Researcher: A tryptophan on a loop between two strands marks our site on an Arm DNA-binding domain-containing protein from Bacteroidales.

The target sequence is: MSTTVNVVCYKSKVLKNNESPLMIRVCKDWKMKYQSLGISILPKYWDFKANKPTSKCPNKEYTERLIAEKVKVYTDKVIGFKSQEKNLQQLL

The starting nanobody is: EVQLVESGGGLVRAGGSLRLSCAASLRSGLGSLDLMGWFRQDPGKEREFVAAIFWNDGVTSYPDSVKGRFTISKDNARNAVYLQMNNLKPEDTAVYYCAVDRPSRDGTVSYEYWGQGTQVTVSS

Computed backbone of the complex, before any changes:
């Protein structure tokens, strides 16, 4: 069974500015773990099928770059370049 | 907190199809981070993972033993998941359980809720 890593929008949590948090989701089989990316987005600008900003998202390209940067920080902090798969299993 | 009711079990011949349903009853509805799924258990054995679906984005997961034959789907309006089982084999005979795994707010732990199960019997 494969391990999946996705960025998801926690739409049911609404912050003061009406945005919802973006989370990294790590899943293997039935086991899952969520970690906040520390950024948020208006749900109407999130494509819930593709798990990325919609074409109408203001500053879409900057937002996508920021998301990728935060994911990289998370994966570098926890799993390192050479031991990536091993550390993901420990997170689960 | 979460009550799960399975239905759709029964007796079917090998090669046949069956569709299981699971309705969730809960105070606030299923959360966007909830994972719903199906397990099965033969008498005297441990429960085996069968299928899962993330409530928010509909991403699915299956073990190799059922991949291509079983399909999990959801109905957001009914707070329900379904398991379509095709090309059934005698080894698919088991009690099938619906489950929900709900993460805590910080995601460090999760809470599991289980249905009572529905019998599926596949005759050769």
């Amino acid at each position: 069974m494969s391990t999946t890593v996705n960025v998801v929008c926690y739409k049911s949590k609404v912050l003061k500015n009406n945005e919802s948090p973006l989370m990294i989701r790590v899943c293997k089989d039935w086991k899952m773990k969520y970690q906040s990316l520390g950024i948020s987005i208006l749900p109407k600008y999130w494509d819930f099928k593709a798990n990325k900003p919609t074409s109408k998202c203001p500053n879409k390209e900057y937002t996508e770059r920021l998301i990728a940067e935060k994911v990289k920080v998370y994966t570098d902090k926890v799993i390192g370049f050479k031991s990536q798969e091993k550390n993901l299993q420990q997170l689960l | 907190e979460v009550q799960l009711v399975e239905s759709g079990g029964g007796l079917v011949r090998a090669g046949g199809s069956l569709r299981l349903s699971c309705a969730a009853s809960l105070r606030s509805g299923l959360g966007s981070l909830d994972l719903m799924g199906w397990f099965r258990q033969d008498p005297g054995k441990e429960r085996e993972f069968v299928a899962a679906i993330f409530w928010n984005d509909g991403v699915t997961s299956y073990p190799d033993s059922v991949k291509g034959r079983f399909t999990i789907s959801k109905d957001n309006a009914r707070n329900a998941v379904y398991l379509q089982m095709n090309n059934l084999k005698p080894e698919d005979t088991a009690v099938y359980y619906c489950a929900v795994d709900r993460p805590s707010r910080d995601g460090t732990v999760s809470y599991e809720y289980w249905g009572q199960g529905t019998q599926v019997t596949v005759s050769s």

Modeller: Every structure and outcome here is a computed prediction, with nothing measured experimentally. Numbering runs sequentially along each chain, without an antibody scheme.

Researcher: The binder's D101, in CDR3, rests against target M32. What does D101→M do?

Modeller: It is predicted to boost binding greatly and becomes the incumbent, the design that further swaps build on. Methionine reaches target W30 as well as M32, and this greasy patch probably prefers it to a charge.

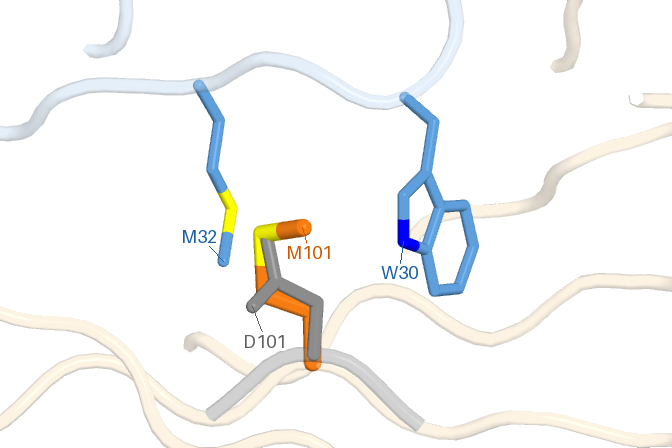
D101→M beside target W30 and M32, with the old side chain gray, the new one orange and target residues blue. The close-ups each come from a single predicted structure, whose polar contacts are dashed; only those that persist from model to model count as bonds in the text.

Researcher: In CDR1, S32 lightly touches target C9, K11 and S12. And S32→E?

Modeller: This candidate scores above the incumbent and replaces it. Glutamate lies against target Y10 and K11 and hydrogen-bonds to S12 and the K11 backbone. Its reach and charge likely suit this lysine-bearing loop.

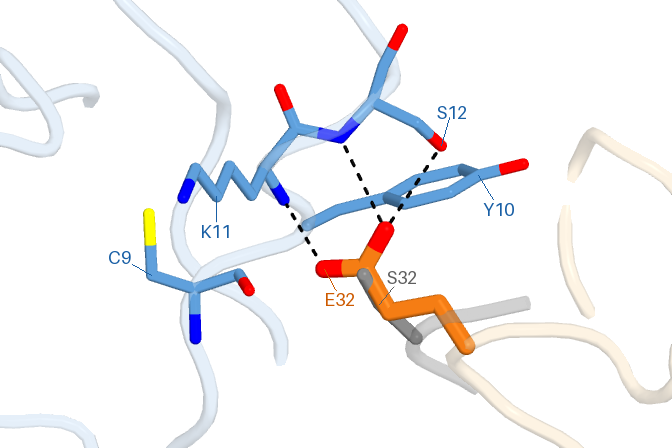
S32→E with target C9, Y10, K11 and S12.

Researcher: What about L33→I/G37→P in CDR1? L33 contacts target Y10 and Y34, while G37 grazes W30.

Modeller: The pair is predicted to bind worse. Isoleucine keeps leucine's contacts, but binder A52 and A99 lose target W30. Proline may distort the neighboring structure, though neither swap is isolated.

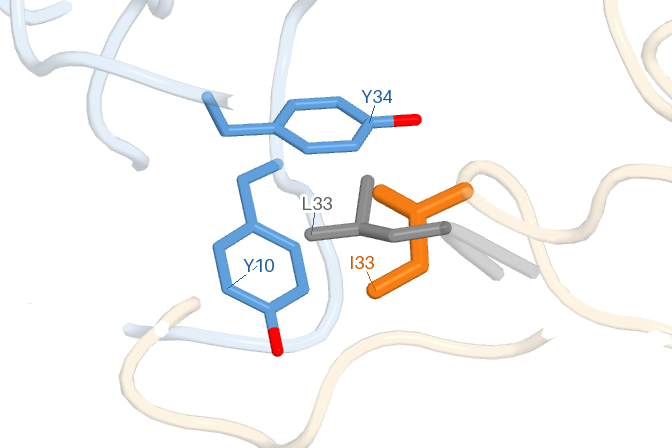
L33→I with target Y10 and Y34.

Researcher: And L33→N alone, beside those same tyrosines?

Modeller: It scores about level with the incumbent, which stays. Asparagine keeps the backbone bond to target Y34 and gains a hydrogen bond to S12, while binder E32 loses its own to S12. Gains and losses may cancel.

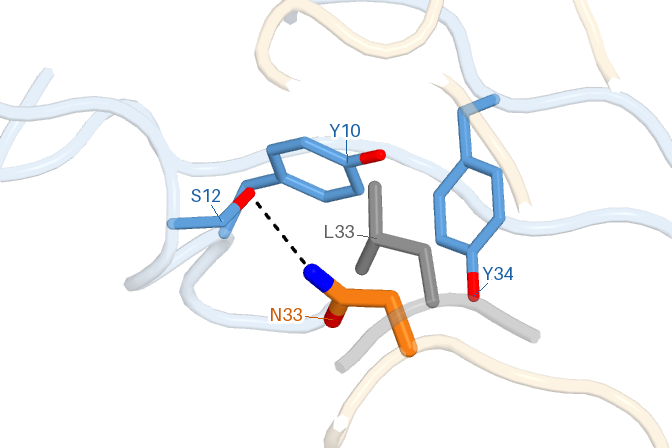
L33→N with target Y10, S12 and Y34.

Researcher: Binder E32 holds the target's Y10–S12 loop, and P103 in CDR3 meets target M32 and Y34. How does E32→P/P103→G fare?

Modeller: It is predicted to diminish binding sharply. P32 touches target Y10 without glutamate's hydrogen bonds, and G103 hardly reaches M32. Both losses plausibly contribute.

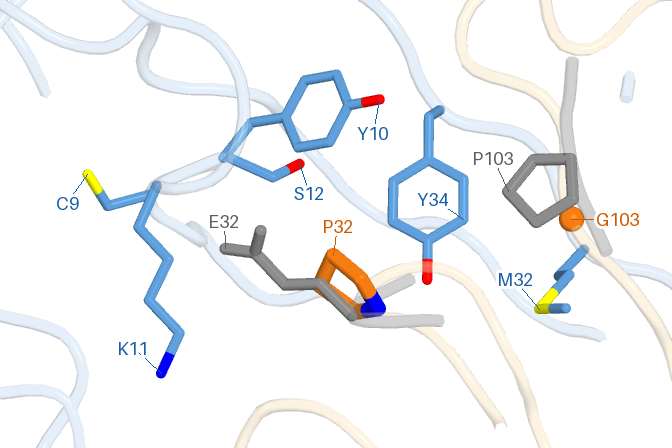
E32→P/P103→G with target C9, Y10, K11, S12, M32 and Y34.

Researcher: Consider L33→F/N56→D/M101→F. L33 meets the target's tyrosines, N56 in CDR2 hydrogen-bonds to target R25, and M101 covers target W30 and M32.

Modeller: That candidate scores below the incumbent. The binder shifts, leaving F33 without a steady partner, D56 salt-bridged to target K11, and F101 on W30 alone. The rings may fit poorly, but the three effects are entangled.

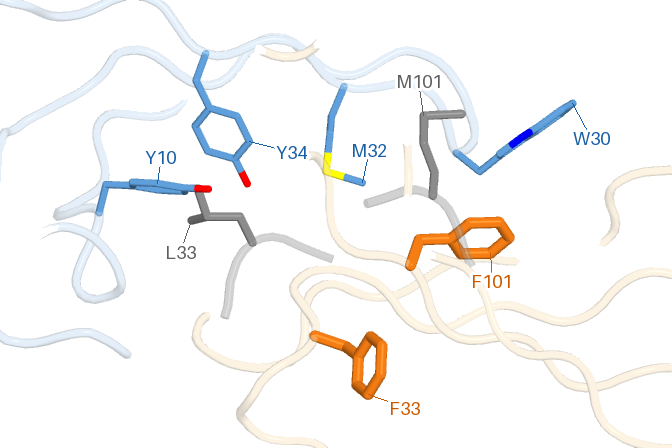
M101→F/L33→F with target Y10, W30, M32 and Y34.

Researcher: What of E32→S/L33→N/M101→D, changing the residues on the target's Y10–S12 loop, tyrosines and W30 patch?

Modeller: It is predicted to bind far worse, and no reliable placement emerges. Undoing both earlier gains is the likely cause.

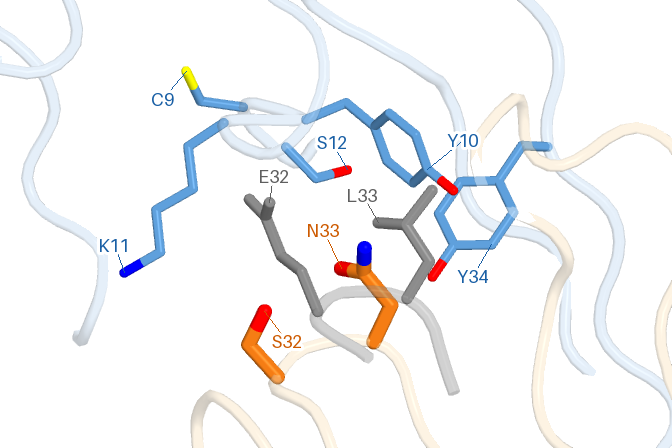
L33→N/E32→S with target C9, Y10, K11, S12 and Y34.

Researcher: F54 in CDR2 sits on target R25, C27 and M32, and S110 in CDR3 brushes M32. What follows from F54→W/S110→N?

Modeller: Together they are predicted to diminish binding. W54 adds target Y34 and N110 bonds to the M32 backbone, but binder F49 loses target D29, and binder A52 and E112 lose W30. Extra bulk may ease the binder off that loop.

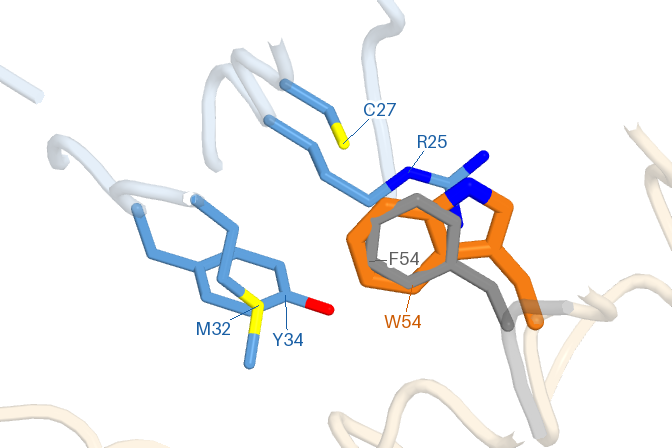
F54→W with target R25, C27, M32 and Y34.

Researcher: And M36→F/G107→P? M36 in CDR1 skims target W30, while G107 in CDR3 has no steady partner.

Modeller: Predicted to bind better, this becomes the incumbent. Neither position gains a contact, while binder S61 gains a hydrogen bond and E112 loses one, so contacts explain little. Firmer internal packing or a stiffer CDR3 is possible.

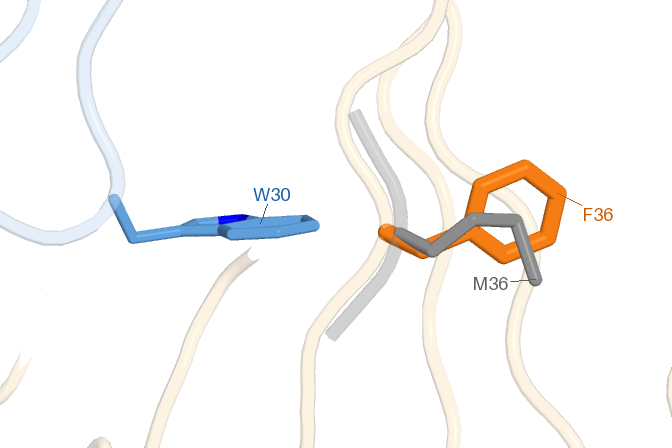
M36→F with target W30.

Researcher: Binder N56 hydrogen-bonds to target R25. What happens with N56→G?

Modeller: It scores below the incumbent. Glycine makes no lasting contact, and binder S61 loses its new bond to the target's D29 backbone. The missing bonds probably matter in this arrangement.

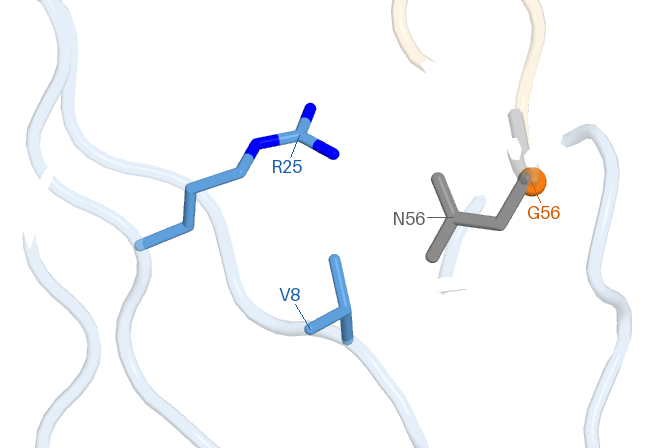
N56→G with target V8 and R25.

Researcher: How about N56→G/R105→S, pairing that swap with one at a CDR3 residue lacking steady target contact?

Modeller: This too is predicted to bind worse. Neither new residue engages the target, and the same two bonds disappear, suggesting the same cause.

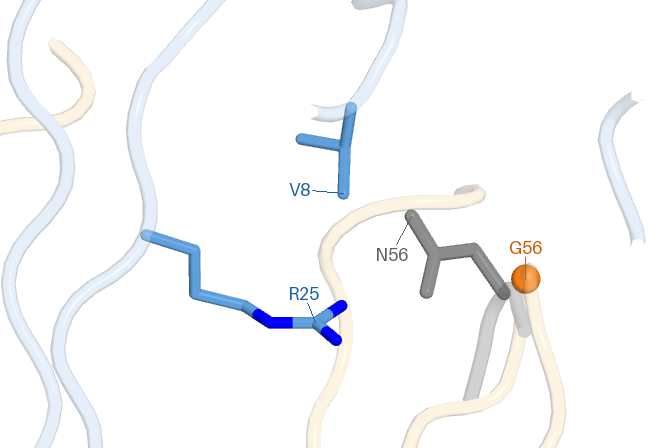
N56→G, from the paired swap, with target V8 and R25.

Researcher: In CDR2, F54 covers target R25, C27 and M32, and V59 just reaches target N6 and R25. What does F54→K/V59→E give?

Modeller: It scores far below the incumbent, with no dependable bound arrangement. Replacing a ring with a positive charge beside target R25 is plausibly costly, though E59 may share the blame.

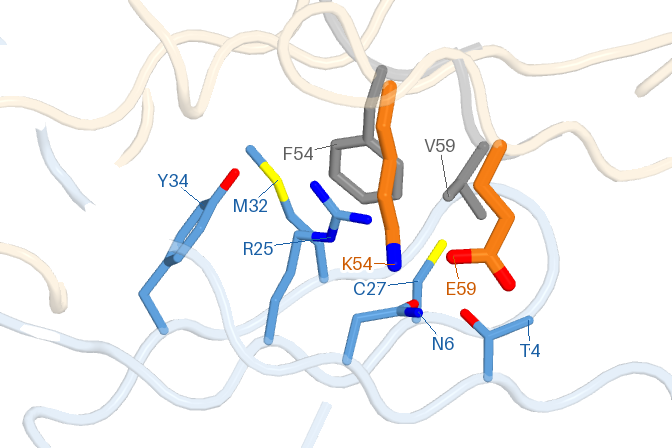
F54→K/V59→E laid onto the earlier design's pose, with target T4, N6, R25, C27, M32 and Y34.

Researcher: Take E32→R/A52→G/F54→I. E32 holds the target's Y10–S12 loop, A52 in CDR2 touches target W30, and F54 covers the patch around target C27.

Modeller: These swaps are predicted to diminish binding severely, leaving the binder's position uncertain. Arginine may repel target K11, and the smaller side chains may leave gaps.

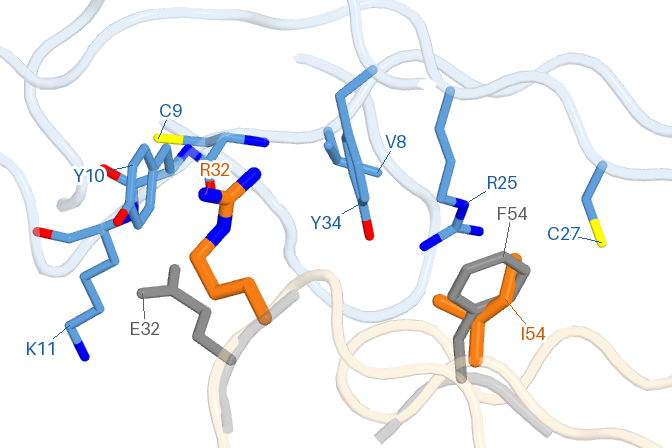
E32→R/F54→I laid onto the earlier design's pose, with target V8, C9, Y10, K11, R25, C27 and Y34.

Researcher: And E32→S by itself, where glutamate bonds to target K11 and S12?

Modeller: That candidate is predicted to bind much worse. Serine keeps only a hydrogen bond to target S12, apparently being too short to engage the rest of the loop.

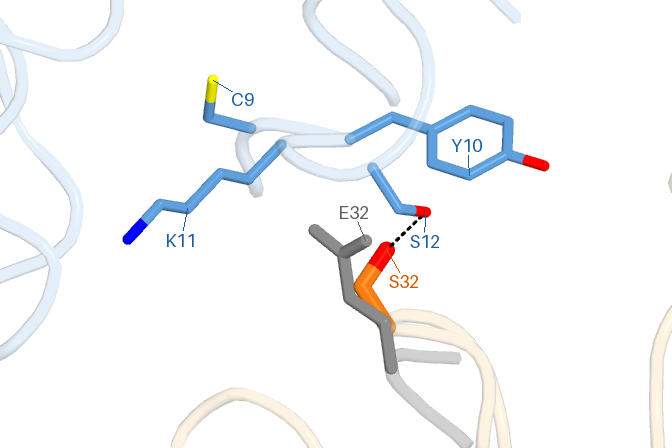
E32→S with target C9, Y10, K11 and S12.

Researcher: What about L33→N/L35→F/N56→G? L33 meets target Y10 and Y34, L35 in CDR1 meets target W30 and M32, and N56 bonds to target R25.

Modeller: The trio is predicted to boost binding and becomes the incumbent. N33 hydrogen-bonds to the target's C9 backbone, F35 adds target C27 to leucine's contacts, and G56 grazes target F48 and K49. Binder E32 moves from target Y10 and K11 to F48, and binder D57 makes a backbone-to-backbone bond with F48. Earlier, L33→N alone is neutral and N56→G alone unfavorable, so the swaps may cooperate, but no candidate isolates F35.

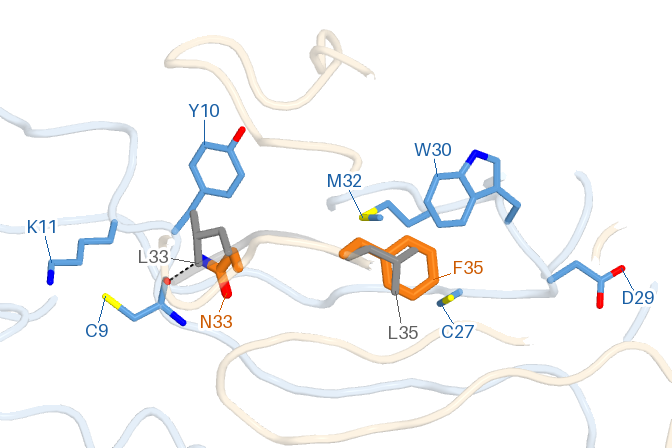
L33→N/L35→F, with the old binder laid onto the new pose, near target C9, Y10, K11, C27, D29, W30 and M32.

Researcher: With binder N33 bonded to the target's C9 backbone, how does N33→I fare?

Modeller: It scores far below the incumbent and has no trustworthy placement. Isoleucine keeps leucine's contacts in the earlier arrangement, but its side chain cannot supply the hydrogen bond this one seems to need.

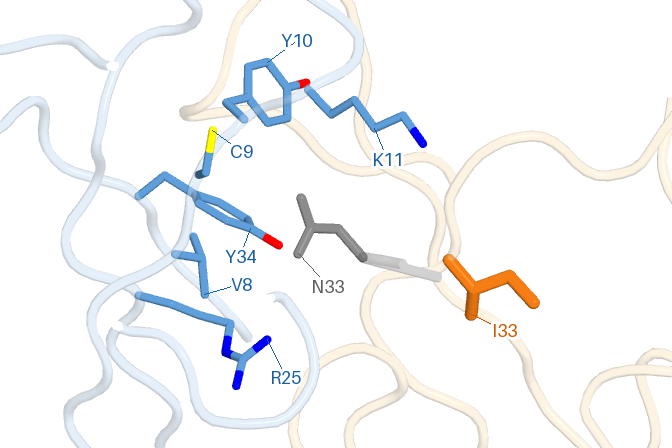
N33→I with target V8, C9, Y10, K11, R25 and Y34.

Researcher: Which design stands best overall?

Modeller: The incumbent carrying S32→E/L33→N/L35→F/M36→F/N56→G/D101→M/G107→P. It is predicted to bind far better than the start, with a confidently modelled interface.

Its sequence is: EVQLVESGGGLVRAGGSLRLSCAASLRSGLGENDFFGWFRQDPGKEREFVAAIFWGDGVTSYPDSVKGRFTISKDNARNAVYLQMNNLKPEDTAVYYCAVMRPSRDPTVSYEYWGQGTQVTVSS

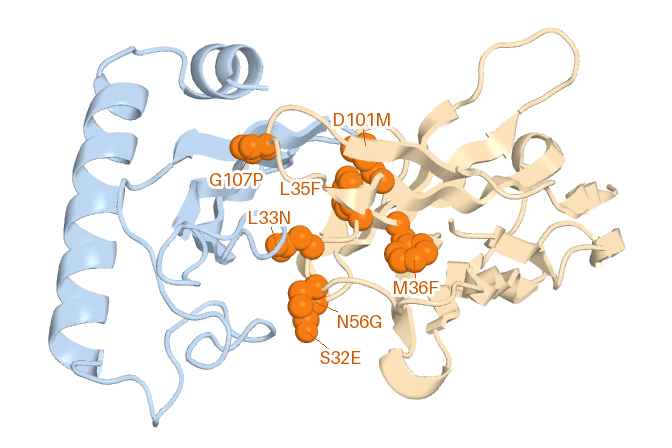
The whole final complex, with the target pale blue, the binder pale orange and side chains that differ from the start as orange spheres.

Researcher: So what does this target want from a binder?

Modeller: The predictions favor a nonpolar surround for target W30, supplied by binder F35, F39, F49, A52, A99 and M101, with methionine much preferred to aspartate at 101. Binder F35 and F54 cover target C27 and M32, while binder D57 forms a salt bridge with target R25. In CDR3, P103 and P107 end up against target Y10, with P107 also reaching M23 and Y34.

They also favor glutamate at binder position 32, although that evidence precedes its move to target F48, and a hydrogen-bonding asparagine at 33 in the final arrangement. Glycine at 56 is favored only alongside N33 and F35. Avoid serine at 32 and isoleucine in place of N33. More tentatively, since these come only in combinations, avoid replacing F54 or P103, or putting proline at 37. Extra contacts appear to be a poor trade when they loosen the modelled hold on target W30.